# Mutating an antibody Fv against a HicB family protein

The target, a HicB family protein (residues given without a prefix): MKTFTFKAVVEKDDGKWVAYVAELRDKGGATWGDTREEAIRNLEEVIRLLLEDMEECGELNLFEEKLRKKGVKISLEPFISVTV

The starting Fv (heavy chain H: and light chain L:, each numbered sequentially): VH: QVQLQESGPGLVKPSETLSLTCTVSGGSITSLMYSWGWIRQPPGKGLEWIGSIYHDGTTYYNPSLKSRVTISVDTSKNQFSLKMNSMTAADTAVYYCARESSGYSKNGNYEASIPFDYWGQGTLVTVSS VL: QSALTQPPSVSGAPGQRVAISCTGSSANVSPRSIFHWYQQLPRTAPKLLIYGSSVRPSGVPDRFSGSQSGTSASLVITGLQPEDEADYFCQSTRLSTQITVFGTGTKVTVL

All structures and outcomes here were computed, and none was measured in the lab.

## L:R94K and L:L95F

In CDR-L3, L:Arg94 grazed Asp53 and Cys57, while L:Leu95 rested against Leu49 and Leu50. Predicted binding was weaker with the two mutations. The candidate could not be placed reliably, so its contacts were unknown, though phenylalanine may have been too bulky beside that helix.

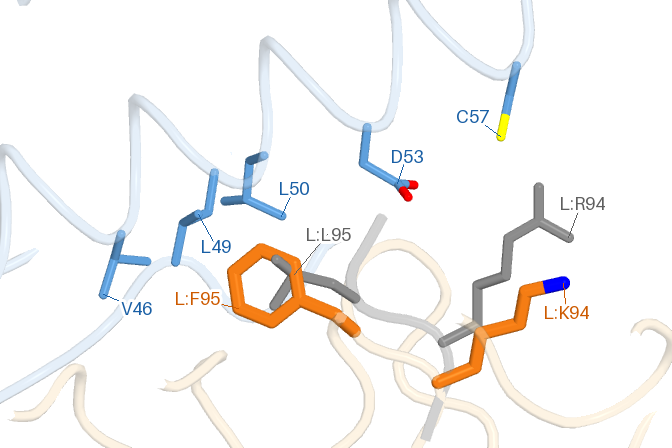
L:R94K and L:L95F near Leu49, Leu50, Asp53 and Cys57, with old side chains gray, new ones orange and target residues blue. Throughout, dashed lines are the polar contacts of just the one model drawn; only those that persist from model to model count as bonds in the text.

## H:D56G, H:S102N and L:P31L

H:Asp56 in CDR-H2 formed a salt bridge with Arg25. H:Ser102 brushed the Ala30–Trp32 strand, and L:Pro31 lightly touched Glu56. This candidate came out weaker in predicted binding, again without a dependable pose. Glycine cannot pair with Arg25, which was one plausible cost.

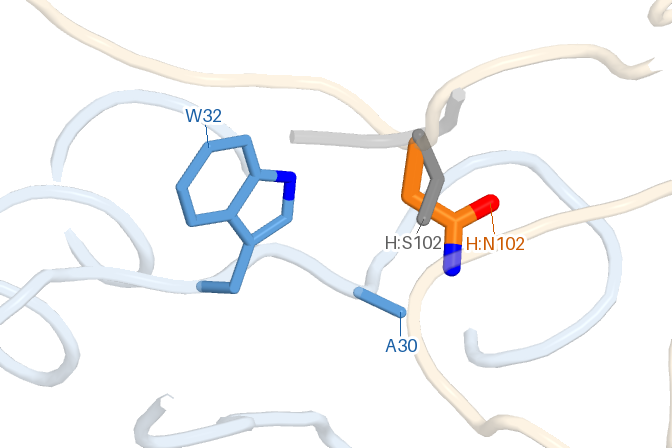
H:S102N beside Ala30 and Trp32.

## H:Y54H, H:D56R and L:R32E

H:Tyr54 lay against Arg25, the partner of H:Asp56. In CDR-L1, L:Arg32 made salt bridges to Glu52 and Glu56 and touched Asp53. Predicted binding became much weaker. No trustworthy pose emerged, but the two charge reversals probably turned attraction into repulsion at both sites.

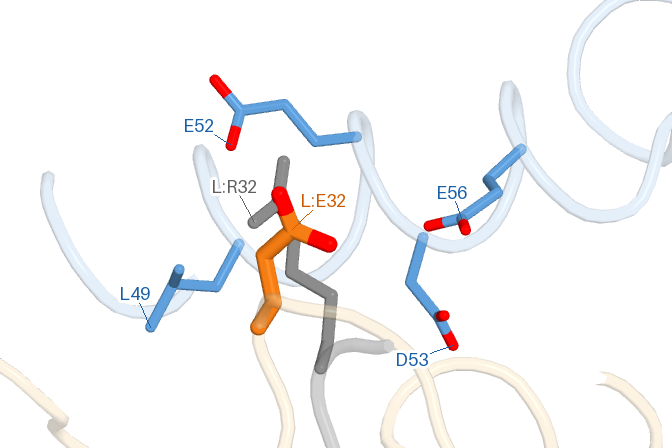
L:R32E with Leu49, Glu52, Asp53 and Glu56.

## H:T58I, H:S105K and H:A112Y

H:Thr58 leaned on Arg25, whereas H:Ser105 and H:Ala112 in CDR-H3 had no lasting target contact. The trio gave stronger predicted binding and became the parent sequence.

H:Ile58 still touched Arg25, H:Lys105 found no steady partner in this model, and H:Tyr112 reached Val46. Covering that hydrophobic helix residue with a ring may have helped, although the three mutations were not tested separately.

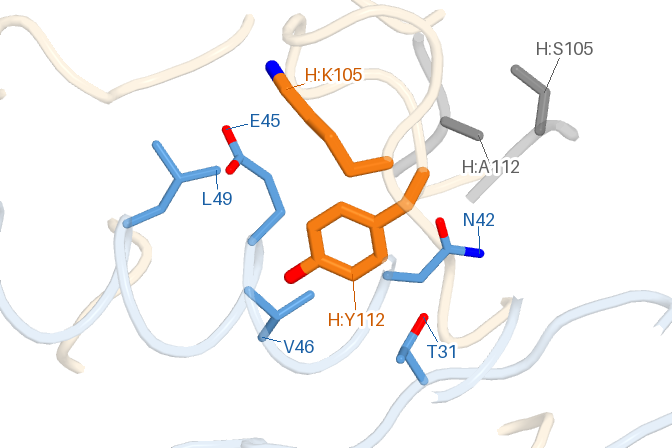
H:S105K and H:A112Y near Asn42, Val46 and Leu49, with the old binder overlaid on the new pose.

## H:T30S, H:Y54L and H:G103P

H:Thr30 and H:Gly103 had marginal contacts with Asp13 and Trp32, respectively, and H:Tyr54 sat against Arg25. Changing them weakened predicted binding.

H:Pro103 gained a backbone hydrogen bond to Thr31 and contact with Val46, and H:Lys106 paired with Asp34. However, H:Ser30 lost touch with the target, H:Leu54 only skimmed Arg25, H:Leu32 left Tyr20, and H:Tyr60 lost its bond to Gly28. Those losses may have outweighed the gains.

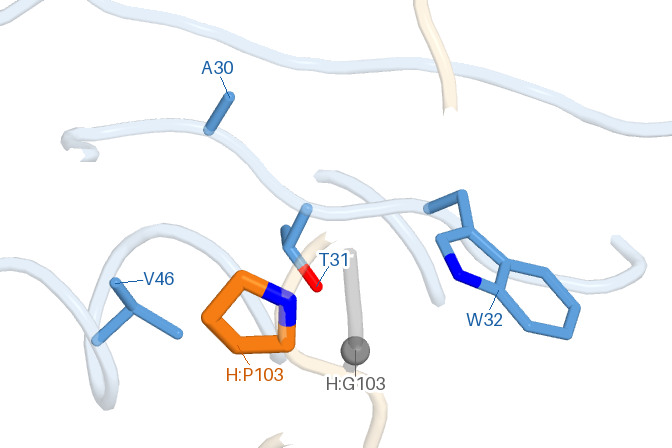
H:G103P with Ala30, Thr31, Trp32 and Val46.

## H:Y60F and L:S96H

H:Tyr60 hydrogen-bonded to the backbone of Arg25 and Gly28 and lay over Asp26 and Lys27. L:Ser96 bonded to Asp53 through both backbone and side chain. Predicted binding was stronger, and both mutations joined the parent sequence.

H:Phe60 gave up the hydrogen bonds but covered Asp26, Lys27 and Gly28. L:His96 kept the Asp53 bonds, added one to Glu59, and nestled against Met54 and Cys57. A larger ring that still donates hydrogen bonds likely suited this acidic helix end, though its share of the gain was not isolated.

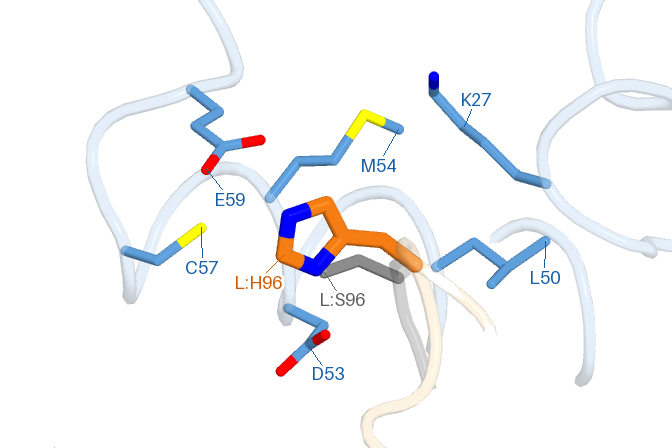
L:S96H among Asp53, Met54, Cys57 and Glu59.

## H:N109R and L:S53G

Neither H:Asn109 nor L:Ser53, in CDR-L2, consistently touched the target. Predicted binding stayed about the same, and so the parent sequence was retained. The new residues made no steady contacts either, which probably explained the indifference.

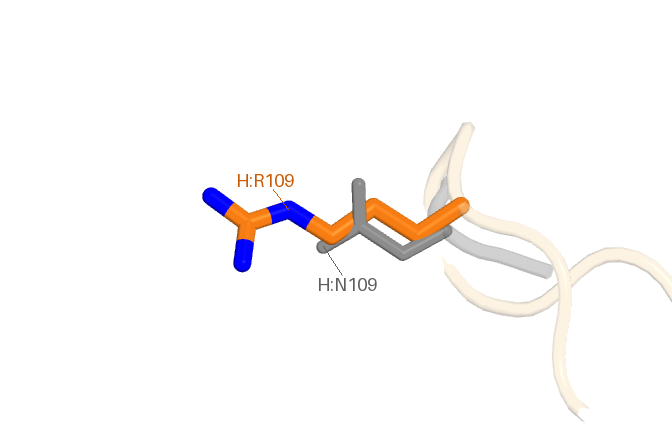
H:N109R, with no target residue close enough to draw.

## H:M33R and H:S102I

H:Met33 in CDR-H1 lay across Lys16, Val18 and Trp32, and H:Ser102 just reached Ala30–Trp32. The pair left predicted binding essentially unchanged.

H:Arg33 preserved methionine's contacts and added a salt bridge to Asp13. H:Ile102 settled onto the strand, with a backbone hydrogen bond to Trp32. Meanwhile H:Lys105 lost a salt bridge to Asp34 that it had in the parent's model, and contacts with Arg25 and Lys27 slipped, perhaps cancelling the gains.

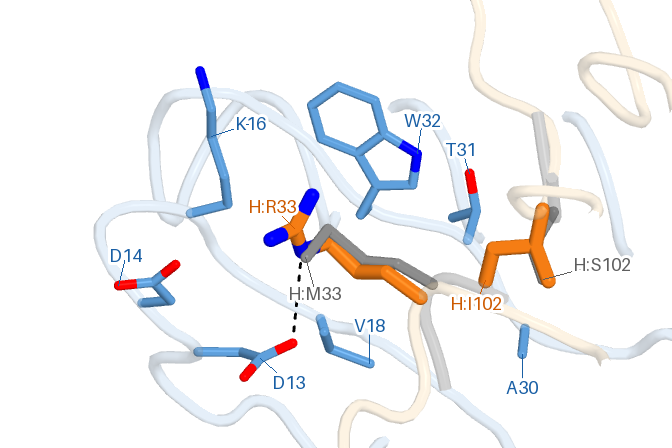
H:M33R and H:S102I near Asp13, Lys16, Val18 and Ala30–Trp32.

## H:M33R, H:S113T and L:T100A

H:Met33 touched Lys16, Val18 and Trp32, while H:Ser113 and L:Thr100 had no regular partners. There was no clear change in predicted binding. Only H:Arg33 engaged the target, keeping the old contacts and bridging to Asp13. An exposed salt bridge may earn little, since both charges must shed water.

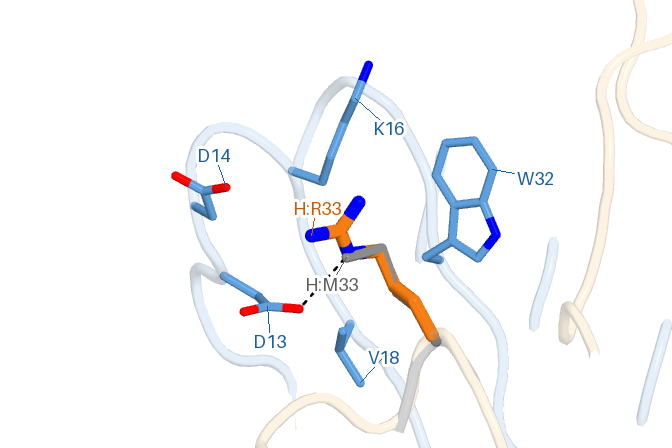
H:M33R beside Asp13, Lys16, Val18 and Trp32.

## H:L32I, L:P31G and L:L95S

In the parent sequence, H:Leu32 contacted Tyr20 and Arg25, L:Pro31 pressed on Glu56, and L:Leu95 sat against Asp53. The result was weaker predicted binding.

H:Ile32 added Val18 and Ala30 to its contacts and L:Ser95 still met Asp53, but L:Gly31 hardly reached Glu56. Losing proline's rigidity or leucine's nonpolar bulk could have been responsible.

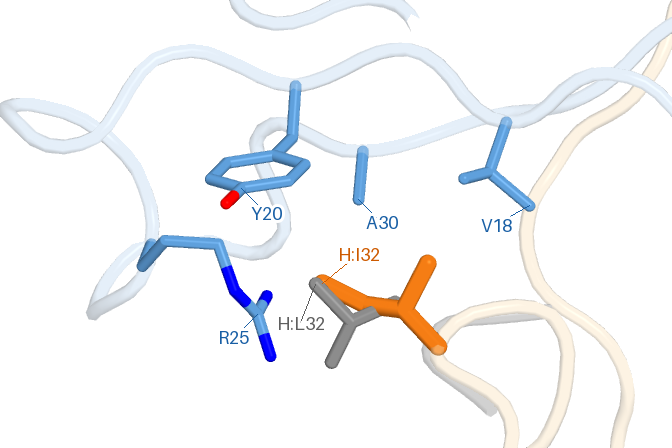
H:L32I with Val18, Tyr20, Arg25 and Ala30.

## H:M33R, H:N109R and L:I99V

Of the old residues, only H:Met33 held the target, at Lys16, Val18 and Trp32. Predicted binding remained level with the parent sequence.

H:Arg33 kept those contacts without forming a salt bridge, and the other two stayed unengaged. L:Leu95 picked up Leu50, while H:Leu32 lost Arg25 and H:Lys105 lost Glu38, so there was apparently little net gain.

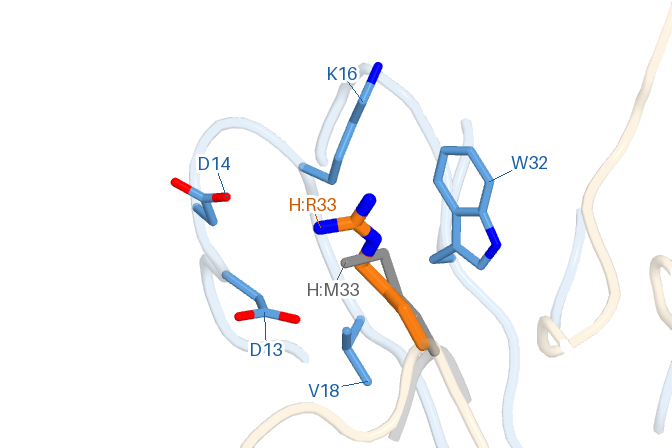
H:M33R near Asp13, Asp14, Lys16, Val18 and Trp32.

## H:M33R, H:S101N and L:N28D

H:Met33 covered its usual patch, H:Ser101 grazed Trp32, and L:Asn28 had no stable contact. These mutations made little difference to predicted binding. H:Arg33 retained the patch and paired with Asp13, H:Asn101 still only grazed Trp32, and L:Asp28 found no partner. The added salt bridge again seemed insufficient.

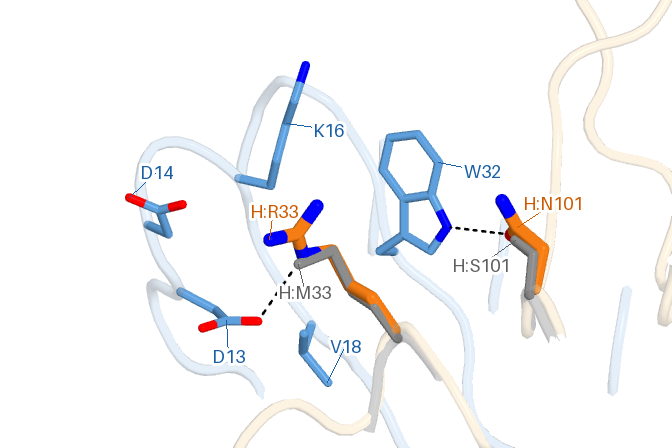
H:M33R and H:S101N near Asp13, Lys16, Val18 and Trp32.

## H:S31R, H:Y54E and H:G103M

H:Ser31 hydrogen-bonded to Asp13, H:Tyr54 now only brushed Arg25 and Gly28, and H:Gly103 made a backbone hydrogen bond to Trp32. Binding was predicted to be weaker.

The charges did find partners: H:Arg31 bridged to Asp13 and Asp14, and H:Glu54 to Arg25. But H:Met103 lost the backbone bond, H:Leu32 moved from Tyr20 and Arg25 toward Glu11 and Asp13, and H:Phe60 let go of Lys27. The new ion pairs probably could not make up for that disturbed fit.

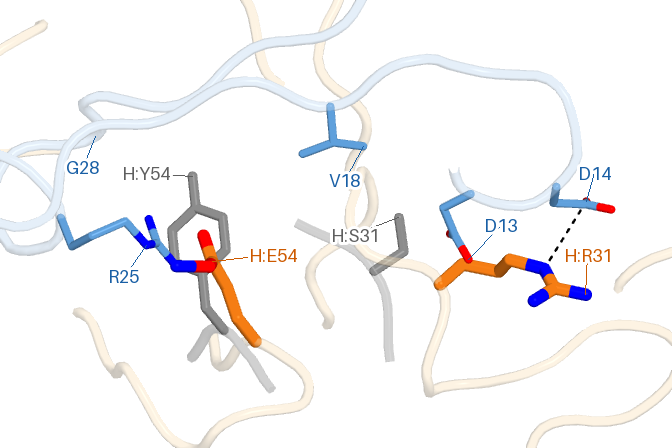
H:S31R and H:Y54E with Asp13, Asp14 and Arg25.

## H:Y54M and H:Y112D

H:Tyr54 lightly touched Arg25 and Gly28, and H:Tyr112 covered Val46. Replacing both tyrosines made predicted binding weaker.

H:Met54 stayed in faint contact with Arg25. H:Asp112 left Val46 and paired with Lys16, but also sat near the like-charged Asp34, whose salt bridge to H:Lys105 disappeared. Trading hydrophobic contact for a partly repelled charge was a likely cost.

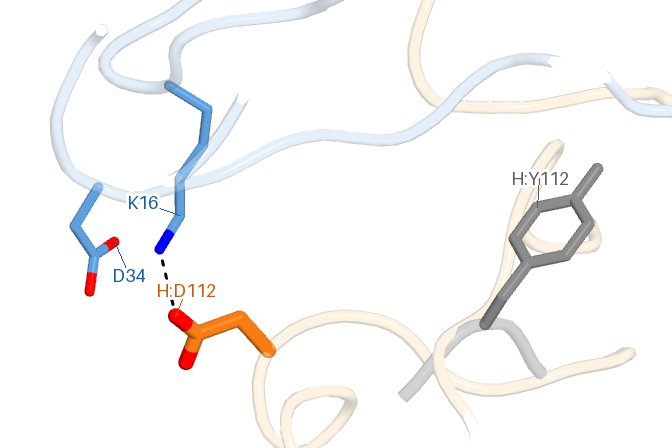
H:Y112D near Lys16 and Asp34, with the old binder overlaid on the new pose.

## H:F60D, H:Y110S and L:P31Y

H:Phe60 lay along Asp26–Gly28, and L:Pro31 against Glu56. H:Tyr110 hydrogen-bonded to Thr31 and touched Asn42 and Val46. For this candidate, predicted binding was weaker.

The pose shifted: H:Asp60 barely met Asp26, H:Ser110 lost the target, L:Tyr31 only skimmed Glu56, and H:Tyr112 came off Val46. Removing two aromatic rings probably took away support on both sides of the site.

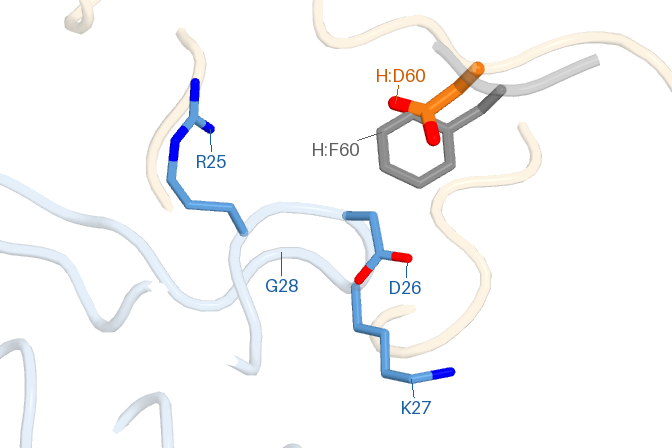
H:F60D beside Arg25, Asp26, Lys27 and Gly28.

## H:M33R, H:N109R and H:I114L

H:Met33 rested on Lys16, Val18 and Trp32, while H:Asn109 and H:Ile114 had no persistent contacts. The combination produced stronger predicted binding and was carried forward.

H:Arg33 kept the packing and bridged to both Asp13 and Asp14. H:Arg109 and H:Leu114 stayed unengaged, and L:Arg94 lost a salt bridge to Asp53. Both arginines had already appeared together without benefit, alongside L:I99V, so H:Leu114 may have helped indirectly by adjusting CDR-H3. The contacts did not settle the question.

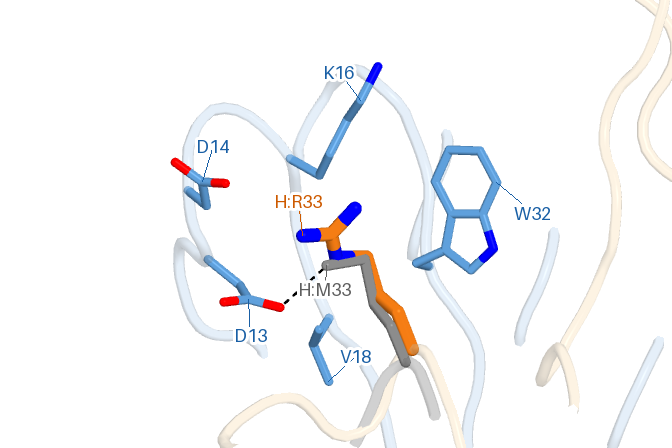
H:M33R with Asp13, Asp14, Lys16, Val18 and Trp32.

## What the predictions favored

That last candidate was the best overall, with a confidently modelled interface and much stronger predicted binding than the start. It carried H:M33R, H:T58I, H:Y60F, H:S105K, H:N109R, H:A112Y, H:I114L and L:S96H.

Its sequence: VH: QVQLQESGPGLVKPSETLSLTCTVSGGSITSLRYSWGWIRQPPGKGLEWIGSIYHDGITFYNPSLKSRVTISVDTSKNQFSLKMNSMTAADTAVYYCARESSGYKKNGRYEYSLPFDYWGQGTLVTVSS VL: QSALTQPPSVSGAPGQRVAISCTGSSANVSPRSIFHWYQQLPRTAPKLLIYGSSVRPSGVPDRFSGSQSGTSASLVITGLQPEDEADYFCQSTRLHTQITVFGTGTKVTVL

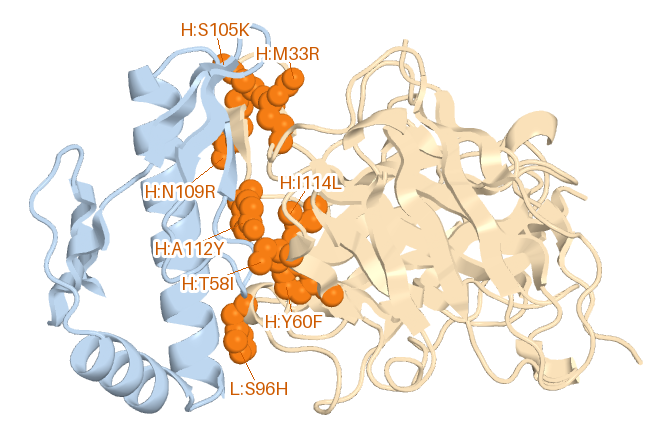
The final complex, with the target pale blue, the binder pale orange and mutated side chains as orange spheres.

The predictions favored positive or hydrogen-bonding side chains facing the target's acidic patches. L:Arg32 met Glu52 and Glu56, L:Ser30 met Asp53, and L:His96 spanned Asp53 and Glu59. H:Lys105 ended up paired with Asp34 and Glu38. Near Asp13 and Asp14, small H:Ser31 sat beside H:Arg33, whose long side chain also covered Val18 and Trp32, although that arginine usually brought no gain. Arg25 called for the opposite charge, supplied by H:Asp56.

Between these charges, the models preferred rings and nonpolar side chains: H:Leu32 on Val18 and Tyr20, H:Ile58 on Arg25, H:Phe60 on Asp26 and Lys27, H:Tyr110 on Thr31 and Asn42, and H:Tyr112 on Val46 and Leu49. H:Ser102 and H:Gly103 held the Thr31–Trp32 strand through backbone hydrogen bonds.

The changes to avoid were reversing the paired charges and swapping the contacting aromatics for small or acidic residues. Every candidate that replaced H:Tyr54, H:Gly103, L:Pro31 or L:Leu95 also had weaker predicted binding, though always with other mutations present. Extra salt bridges were not favored when they came at the expense of existing packing.